User: The target is a GatB/YqeY domain-containing protein from Bacillaceae.

Target sequence: MNEEEAVHVLHREQKQRKDSLHEFKKAGREDLKNEVEEELRILSEYLPEQLAQDELETLVKQTIQEVGASSKSDMGKVMSALMPKVKGKADGAQVNQLVKKHLSS

Starting nanobody, numbered sequentially along the chain: QVQLVETGGGLVQPGGSLRLSCAASGFTIRDYFNGWARQVPGKGLEWVSYIDLDGDTFYQDSVKGRFTISRDNAKSTVYLQMNSLKPEDTAVYYCATSSPDDGPFGGRASWGQGTQVTVSS

Structure prediction before any mutation:
């Protein structure tokens, strides 16, 4: 398994546990919350630090400027330049939504 | 087991039209990015069009207004209608699907075998 494949698997594992953590917090299950938090700590040792929302938006805007994108007809150009920069640090569906938001039609 | 099979390529005169189909098996295409890329002779692979998870469609500049991507979720098939074809559209066209966390055309995308489109007089 190459590094790219490993990061994908770990990102999926992390997402699943973040979703569970949200549900356990809602239910007040401190025991299950603590267990999932420990699993997330272990996973984080193998993943790059995730980008904060404002960091991701800044990178989106920068990449749009770098490639000269002005409309949604540039979506593939922006995504092609941006995804390598954020791989492992952000969800591709989230990135697609942000780029779509920042480009005029 | 995931399989993608492209059909519909061929030889066509400039100004002509072709419709490419990509039949998917082994999964539900609605939950994935679906798209087309092409390998132009002597150049790298370049994106052509894709559908995102909201169903929005996107096209590179050189094909916008001439190509239309669509999908039929019931038939698990993605289409590319290519109109007003030009010699520079000559390429091997590949369909691709990728999971939401990878983004469109990601390195872990499932790719078809490709179908040749040749636009020549």
């Amino acid at each position: 398994m190459n590094e790219e494949e490993a990061v994908h698997v770990l990102h999926r594992e992390q997402k699943q546990r973040k979703d569970s953590l949200h549900e356990f917090k809602k239910a007040g299950r401190e025991d299950l919350k603590n267990e999932v938090e420990e699993e997330l700590r272990i996973l984080s040792e193998y993943l790059p630090e995730q980008l904060a929302q404002d960091e991701l938006e800044t990178l989106v805007k920068q990449t749009i400027q770098e490639v000269g994108a002005s409309s949604k007809s540039d979506m593939g150009k922006v995504m092609s330049a941006l995804m390598p920069k954020v791989k492992g640090k952000a969800d591709g569906a989230q990135v697609n939504q942000l780029v779509k938001k920042h480009l005029s039609s | 087991q995931v399989q993608l099979v492209e059909t519909g390529g061929g030889l066509v005169q400039p100004g002509g039209s072709l419709r490419l189909s990509c039949a998917a098996s082994g999964f539900t295409i609605r939950d994935y990015f679906n798209g087309w890329a092409r390998q132009v002779p002597g150049k790298g692979l370049e994106w052509v069009s894709y559908i995102d998870l909201d169903g929005d469609t996107f096209y590179q500049d050189s094909v916008k207004g001439r190509f239309t991507i669509s999908r039929d979720n019931a038939k698990s098939t993605v289409y590319l209608q290519m109109n007003s074809l030009k010699p520079e559209d000559t390429a091997v066209y590949y369909c691709a699907t990728s999971s939401p966390d990878d983004g469109p055309f990601g390195g872990r995308a499932s790719w078809g075998q490709g179908t040749q489109v040749t636009v020549s007089s």

All structures and outcomes here are computed predictions, untested by experiment.

What does methionine in place of the nanobody's Asp101 do?

Reply: This mutant is expected to be a stronger binder and becomes the best design so far. Asp101, in CDR3, offers only a backbone hydrogen bond to target Gly92. Methionine keeps it and also packs against target His8, His11 and Asp91. A long, uncharged side chain probably suits this spot better than one acid beside another.

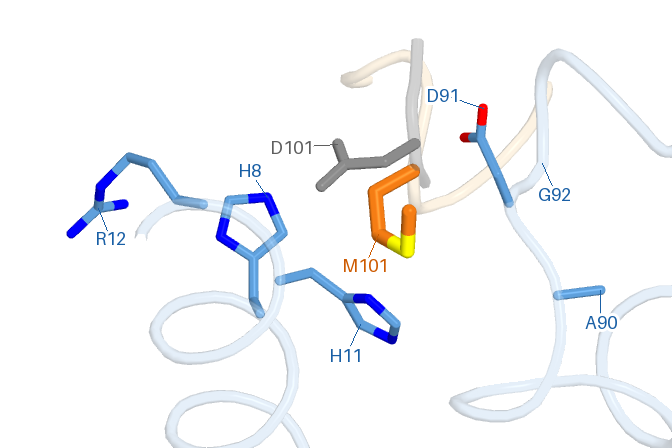
Methionine (orange) in place of Asp101 (gray), with target His8, His11, Asp91 and Gly92 in blue. Dashes in these pictures mark polar contacts in a single prediction; some don't hold up in repeat predictions, and the text doesn't count them.

User: Building on that, what about valine in place of Asp56, and tyrosine in place of both Met101 and Gly103?

Reply: A much weaker binder is expected, so Met101 stays. Val56 still touches target Lys100 but cannot form aspartate's salt bridge. Tyr101 trades methionine's contacts for target Lys15. Tyr103 reaches target Val86, Lys87 and Ala90, which glycine does not, but apparently cannot offset the losses.

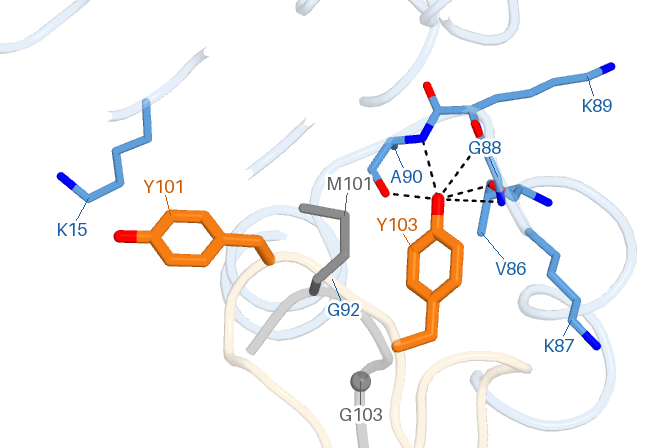
Tyrosines in place of Met101 and Gly103, with target Lys15, Val86, Lys87 and Ala90.

User: And tyrosine in place of Phe33, aspartate in place of Met101 and proline in place of Gly106?

Reply: This mutant is also expected to bind much more weakly. Asp101 gives up methionine's packing and sits near target Asp91, where like charges probably repel. Tyr33 hydrogen-bonds to target Asn96 but loses phenylalanine's contact with Gly92 and Ala93, and the binder's Tyr50 loses its own bond to Asn96. Position 106 has no lasting contact either way.

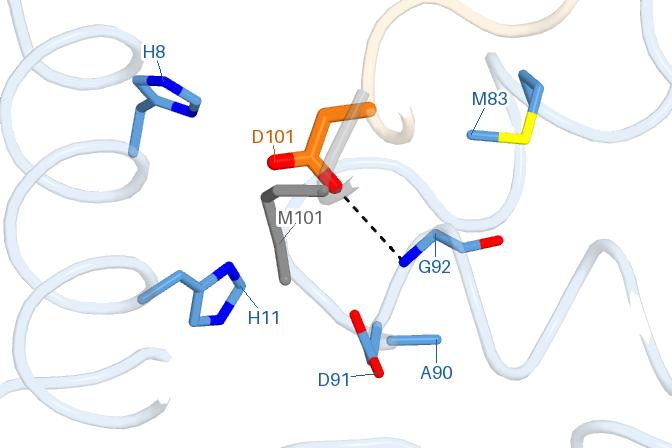
Aspartate in place of Met101, with target His8, His11 and Asp91.

User: How about arginine in place of Leu53, tyrosine in place of Phe58 and lysine in place of Gly107?

Reply: Expected binding is about the same, so none is kept. Tyr58 covers target Lys72, Met75 and Lys100 just as phenylalanine does. Arg53 settles against target Ala93, and Lys107 gains a salt bridge to target Glu4. The binder's Asp54 loses its bridge to Lys100, however, so gains and losses may cancel.

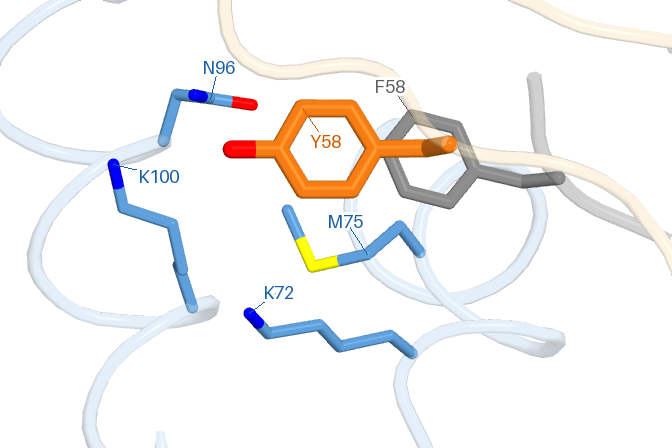
Tyrosine in place of Phe58, with target Lys72, Met75 and Lys100.

User: What follows from phenylalanine in place of Tyr50, isoleucine in place of Asp54 and lysine in place of Tyr59?

Reply: The mutant is expected to be a weaker binder. Phe50 lacks the hydroxyl that bonds to target Asn96. Ile54 lies against target Ala93, Asn96 and Gln97, but cannot reproduce aspartate's hydrogen bond to Gln97 or salt bridge to Lys100. Position 59 contributes little either way. The nanobody shifts, suggesting that those polar CDR2 contacts help position it.

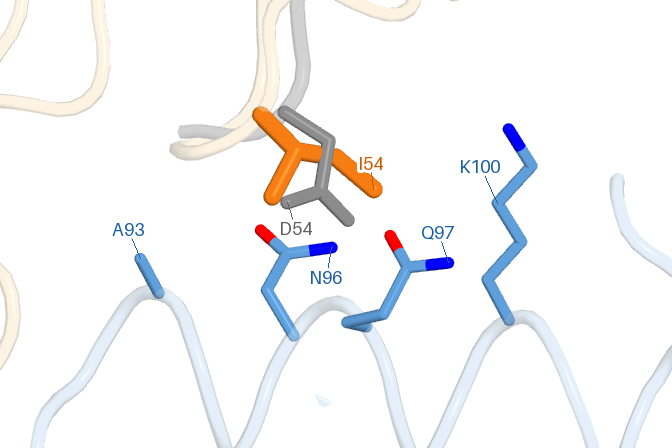
Isoleucine in place of Asp54 near target Gln97 and Lys100, with the old binder laid onto the new pose.

User: What about isoleucine in place of Phe33, histidine in place of Tyr50 and tryptophan in place of Phe58?

Reply: Expect a much weaker binder, with no reliable placement on the target and so no new contacts to read. The original aromatic rings cover target Met75, Ala93, Asn96 and Lys100, and reshaping them together may spoil that fit.

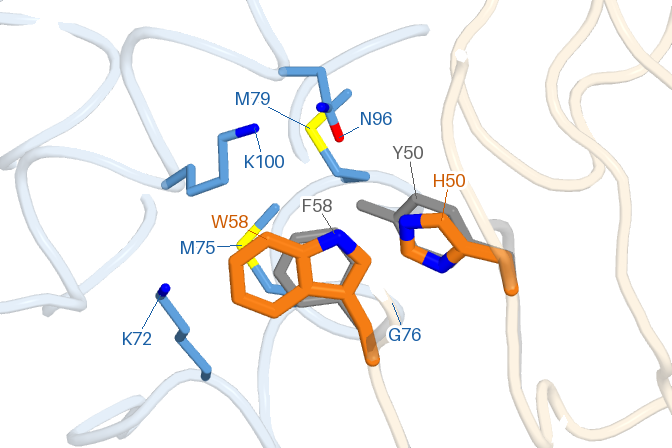
Histidine in place of Tyr50 and tryptophan in place of Phe58, laid onto the earlier pose near target Met75 and Asn96.

User: Suppose isoleucine in place of Phe33 and tryptophan in place of Phe58 come with glycine in place of Pro104?

Reply: Expected binding roughly matches the best design so far, which stays. In a shifted pose, Trp58 keeps phenylalanine's partners, Ile33 holds only target Ala93, and Gly104 loses proline's contact with target Met79, which the binder's Trp47 picks up. The contrast points to His50 as the previous mutant's problem, although position 104 differs too.

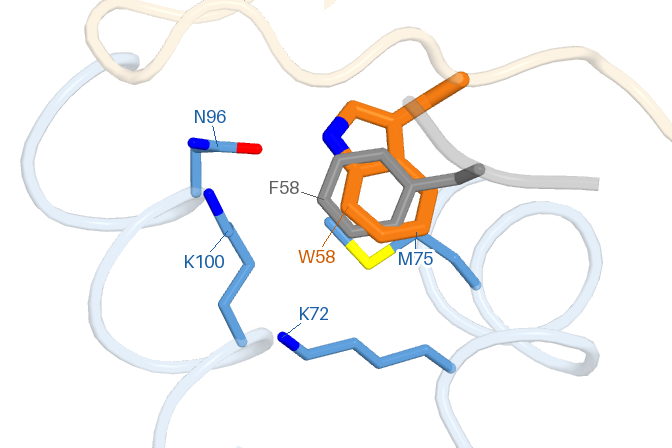
Tryptophan in place of Phe58, with target Lys72, Met75 and Lys100.

User: And arginine in place of both Tyr32 and Met101, with valine in place of Phe58?

Reply: This combination is expected to be a stronger binder and becomes the best design so far. Arg101 keeps the backbone bond to target Gly92 and hydrogen-bonds to target His11 and Gln50, which its long reach and polar tip allow. Val58 retains only target Met75, and position 32 stays off the interface. Arg101 is a plausible source of the gain, but is not tested alone.

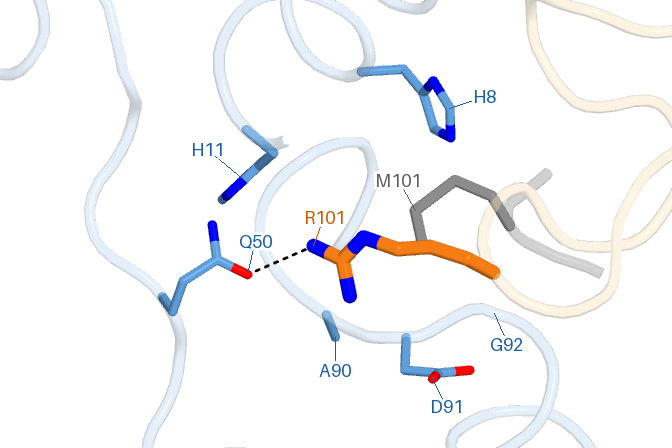
Arginine in place of Met101, with target His11, Gln50, Asp91 and Gly92.

User: From there, what about asparagine in place of Asp54, glycine in place of Arg101 and tyrosine in place of Asp102?

Reply: Binding is expected to be much weaker, and the complex has no dependable arrangement. Asparagine lacks the charge to pair with target Lys100, glycine has no side chain to reach target His11 or Gln50, and tyrosine adds bulk where Asp102 only grazes the target. Any of these could contribute.

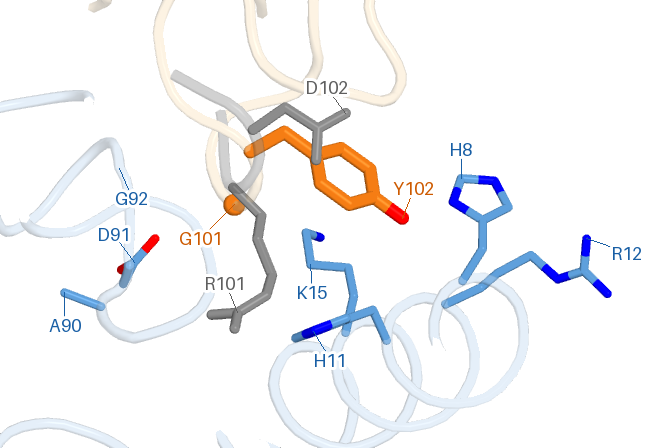
Glycine in place of Arg101 and tyrosine in place of Asp102, with target His11, Asp91 and Gly92.

User: What does tyrosine in place of Asp56 do alone?

Reply: It leaves expected binding essentially unchanged and is not kept. The salt bridge to target Lys100 goes, but the ring rests against Lys100, Lys72 and Met75. Packing on methionine and the lysines' hydrocarbon stems seems to make up for the lost charge pair.

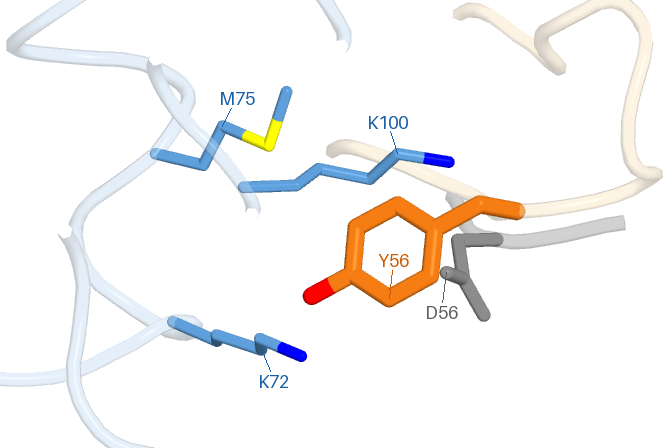
Tyrosine in place of Asp56, with target Lys72, Met75 and Lys100.

User: How about leucine in place of Pro100, glutamine in place of Arg101 and threonine in place of Pro104?

Reply: These are expected to make a weaker binder. Gln101 preserves the hydrogen bonds to target His11 and Gln50. Leu100 touches target Met83 but loses the backbone bond to Ala93, while Thr104 lets go of target Met79. The nanobody shifts, perhaps because the rigid prolines hold CDR3 in shape.

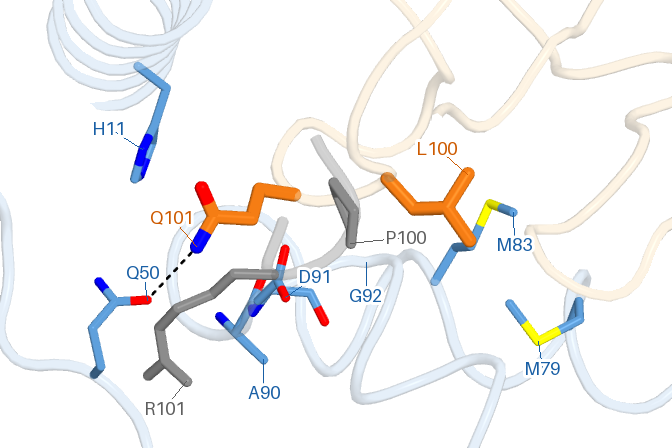
Leucine in place of Pro100 and glutamine in place of Arg101 near target His11 and Met83, with the old binder laid onto the new pose.

User: And just arginine in place of Gly103?

Reply: That substitution alone is expected to make a much weaker binder. Glycine merely brushes target Gly92. Arginine forms a salt bridge with target Glu4 and touches Met83, but approaches the positive Lys87. Meanwhile the binder's Arg101 loses target Gln50, and its Pro104 loses target Met79. As Tyr103 also appears in a much weaker mutant, bulk here may disturb the loop.

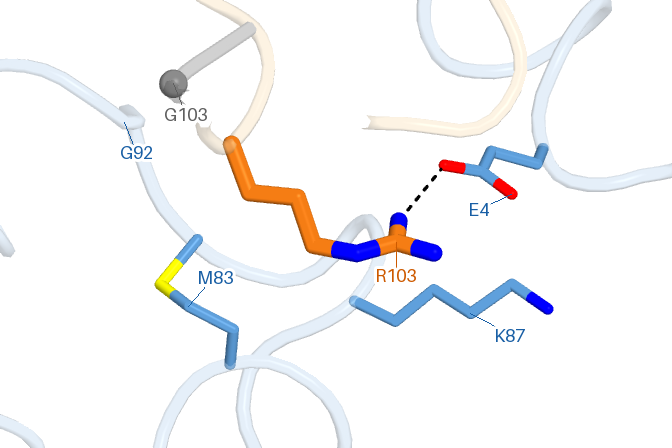
Arginine in place of Gly103, with target Glu4, Met83 and Lys87.

User: What happens with glutamine in place of Tyr50?

Reply: The mutant is expected to bind far more weakly. Tyrosine hydrogen-bonds to target Asn96, whereas glutamine makes no lasting contact, and the binder's Phe33 loses target Gly92. Polarity alone seems insufficient: the rigid ring probably holds the hydroxyl within reach of Asn96.

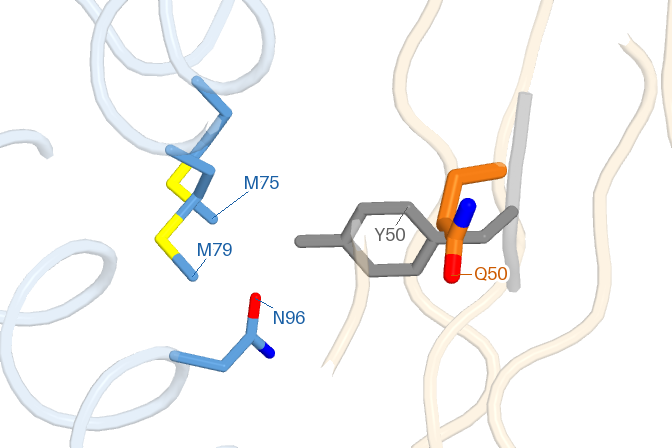
Glutamine in place of Tyr50, with target Met75, Met79 and Asn96.

User: What about phenylalanine in place of both Tyr50 and Asp52, with alanine in place of Asp56?

Reply: A much weaker binder is expected, and its position on the target is uncertain. Tyr50 and Asp52 hydrogen-bond to target Asn96, while Asp52 and Asp56 pair with target Lys100. The nonpolar replacements can do neither, probably leaving these target side chains short of partners.

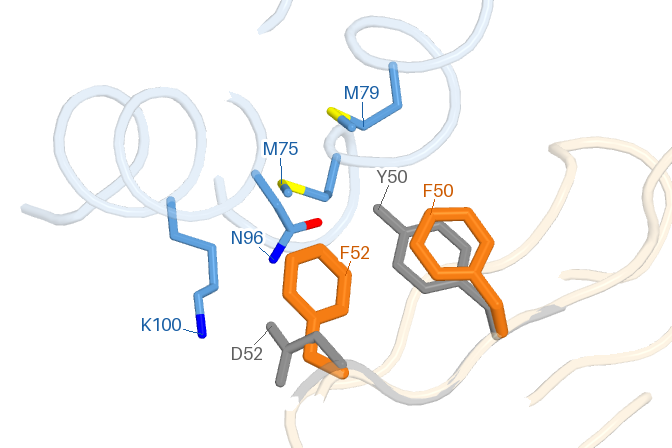
Phenylalanines in place of Tyr50 and Asp52, laid onto the earlier pose near target Asn96 and Lys100.

User: And aspartate in place of Phe33, tyrosine in place of Asp52 and methionine in place of Asp54?

Reply: This too is expected to be a much weaker binder, with no convincing bound arrangement. It puts a charge where a ring lies across target Gly92, Ala93 and Asn96, and removes acids that pair with target Lys100. Both patches probably get unsuitable chemistry, though the effects cannot be separated.

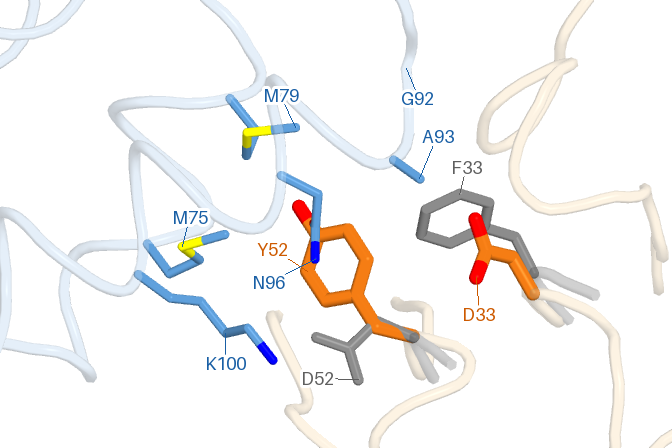
Aspartate in place of Phe33 and tyrosine in place of Asp52, laid onto the earlier pose near target Ala93, Asn96 and Lys100.

User: How about threonine in place of both Tyr59 and Gly107, with glutamine in place of Pro100?

Reply: The expectation is a weaker binder. Gln100 keeps the backbone bond to target Ala93 and adds one to Gly92. Thr107 newly hydrogen-bonds to target Glu4 and touches Lys87, while position 59 still only skims target Gly76. These contacts do not explain the decline.

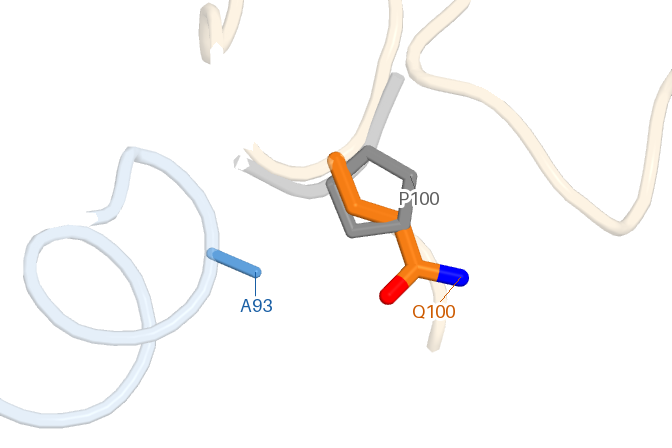
Glutamine in place of Pro100, with target Ala93.

User: What about serine in place of both Arg30 and Gly106, with methionine in place of Arg108?

Reply: This mutant is expected to be a stronger binder and becomes the best design so far. Ser106 gains a hydrogen bond through its backbone to target Lys87. Met108 drops arginine's contact with target His8, and position 30 stays clear of the target. Elsewhere, the binder's Tyr50 meets target Met79 and its Arg101 packs against target Asp91. The fit may improve overall, but no single substitution can be credited.

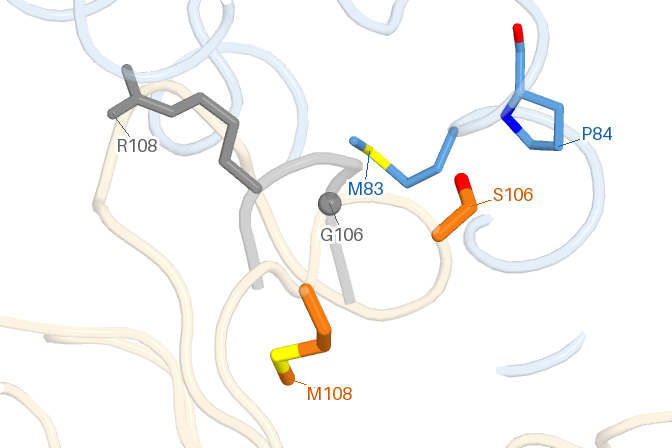
Serine in place of Gly106 and methionine in place of Arg108 near target Met83 and Pro84, with the old binder laid onto the new pose.

User: On that design, what does tryptophan in place of Phe33 do?

Reply: It is expected to give a weaker binder, so phenylalanine stays. Of target Gly92, Ala93 and Asn96, tryptophan retains only Asn96. The binder's Tyr50 also loses its bond to Asn96 and its contact with target Met79. Tyr33 comes with similar losses, suggesting that rings larger than phenylalanine's crowd this spot.

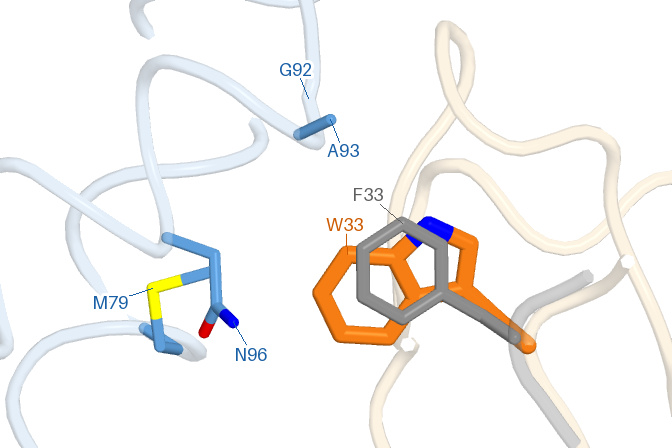
Tryptophan in place of Phe33, with target Met79, Gly92, Ala93 and Asn96.

User: And phenylalanine in place of Val58, proline in place of Arg101 and leucine in place of Ser106?

Reply: Together they are expected to make a much weaker binder. Phe58 regains target Lys100, but Pro101 cannot hydrogen-bond to target His11 or Gln50, and Leu106 loses the bond to target Lys87. The nanobody shifts and its Pro104 leaves target Met83, so the CDR3 losses probably outweigh the gain.

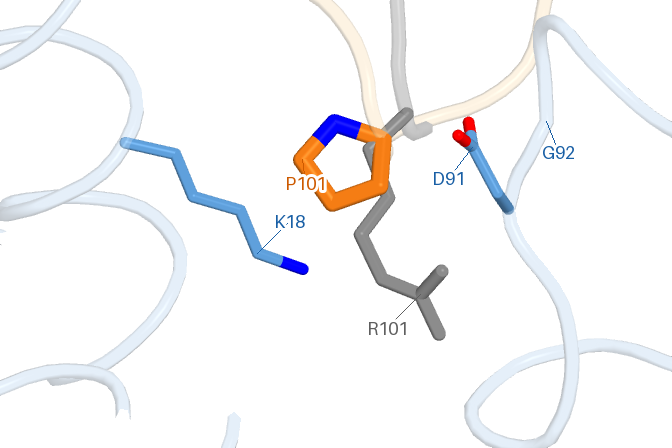
Proline in place of Arg101 near target Asp91 and Gly92, with the old binder laid onto the new pose.

User: Which design is best overall?

Reply: The one carrying Ser30, Arg32, Val58, Arg101, Ser106 and Met108, which is expected to be a much stronger binder than the start and has a confidently predicted interface.

Final sequence: QVQLVETGGGLVQPGGSLRLSCAASGFTISDRFNGWARQVPGKGLEWVSYIDLDGDTVYQDSVKGRFTISRDNAKSTVYLQMNSLKPEDTAVYYCATSSPRDGPFSGMASWGQGTQVTVSS

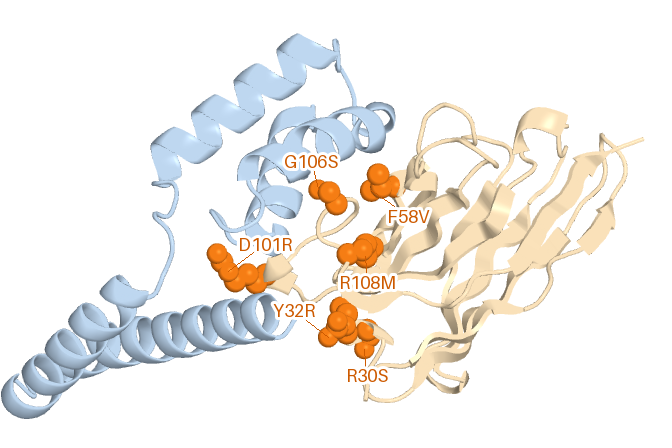
The final complex, with the target pale blue, the binder pale orange and side chains that differ from the start as orange spheres.

User: What does this target want from a binder?

Reply: Around target Asn96, Gln97 and Lys100, the predictions favor hydrogen-bonding and acidic partners: the binder's Tyr50, Asp52 and Asp54. Position 56 accepts aspartate or tyrosine. Phenylalanine at 33 suits the surface of target Gly92 and Ala93, and position 58 appears to tolerate valine or an aromatic ring against target Met75.

In CDR3, they favor a long, flexible side chain at 101, such as methionine or arginine, reaching target His11 beside Asp91. They also favor keeping Pro100, whose backbone bonds to target Ala93, the small Gly103, and the nonpolar Pro104 and Phe105 against target Met79, with Ser106's backbone bonding to target Lys87.

The predictions argue against an acid at 101, bulk at 103, a larger ring at 33, replacing Tyr50, or removing several CDR2 acids together. Added contacts are a poor guide when they displace existing ones.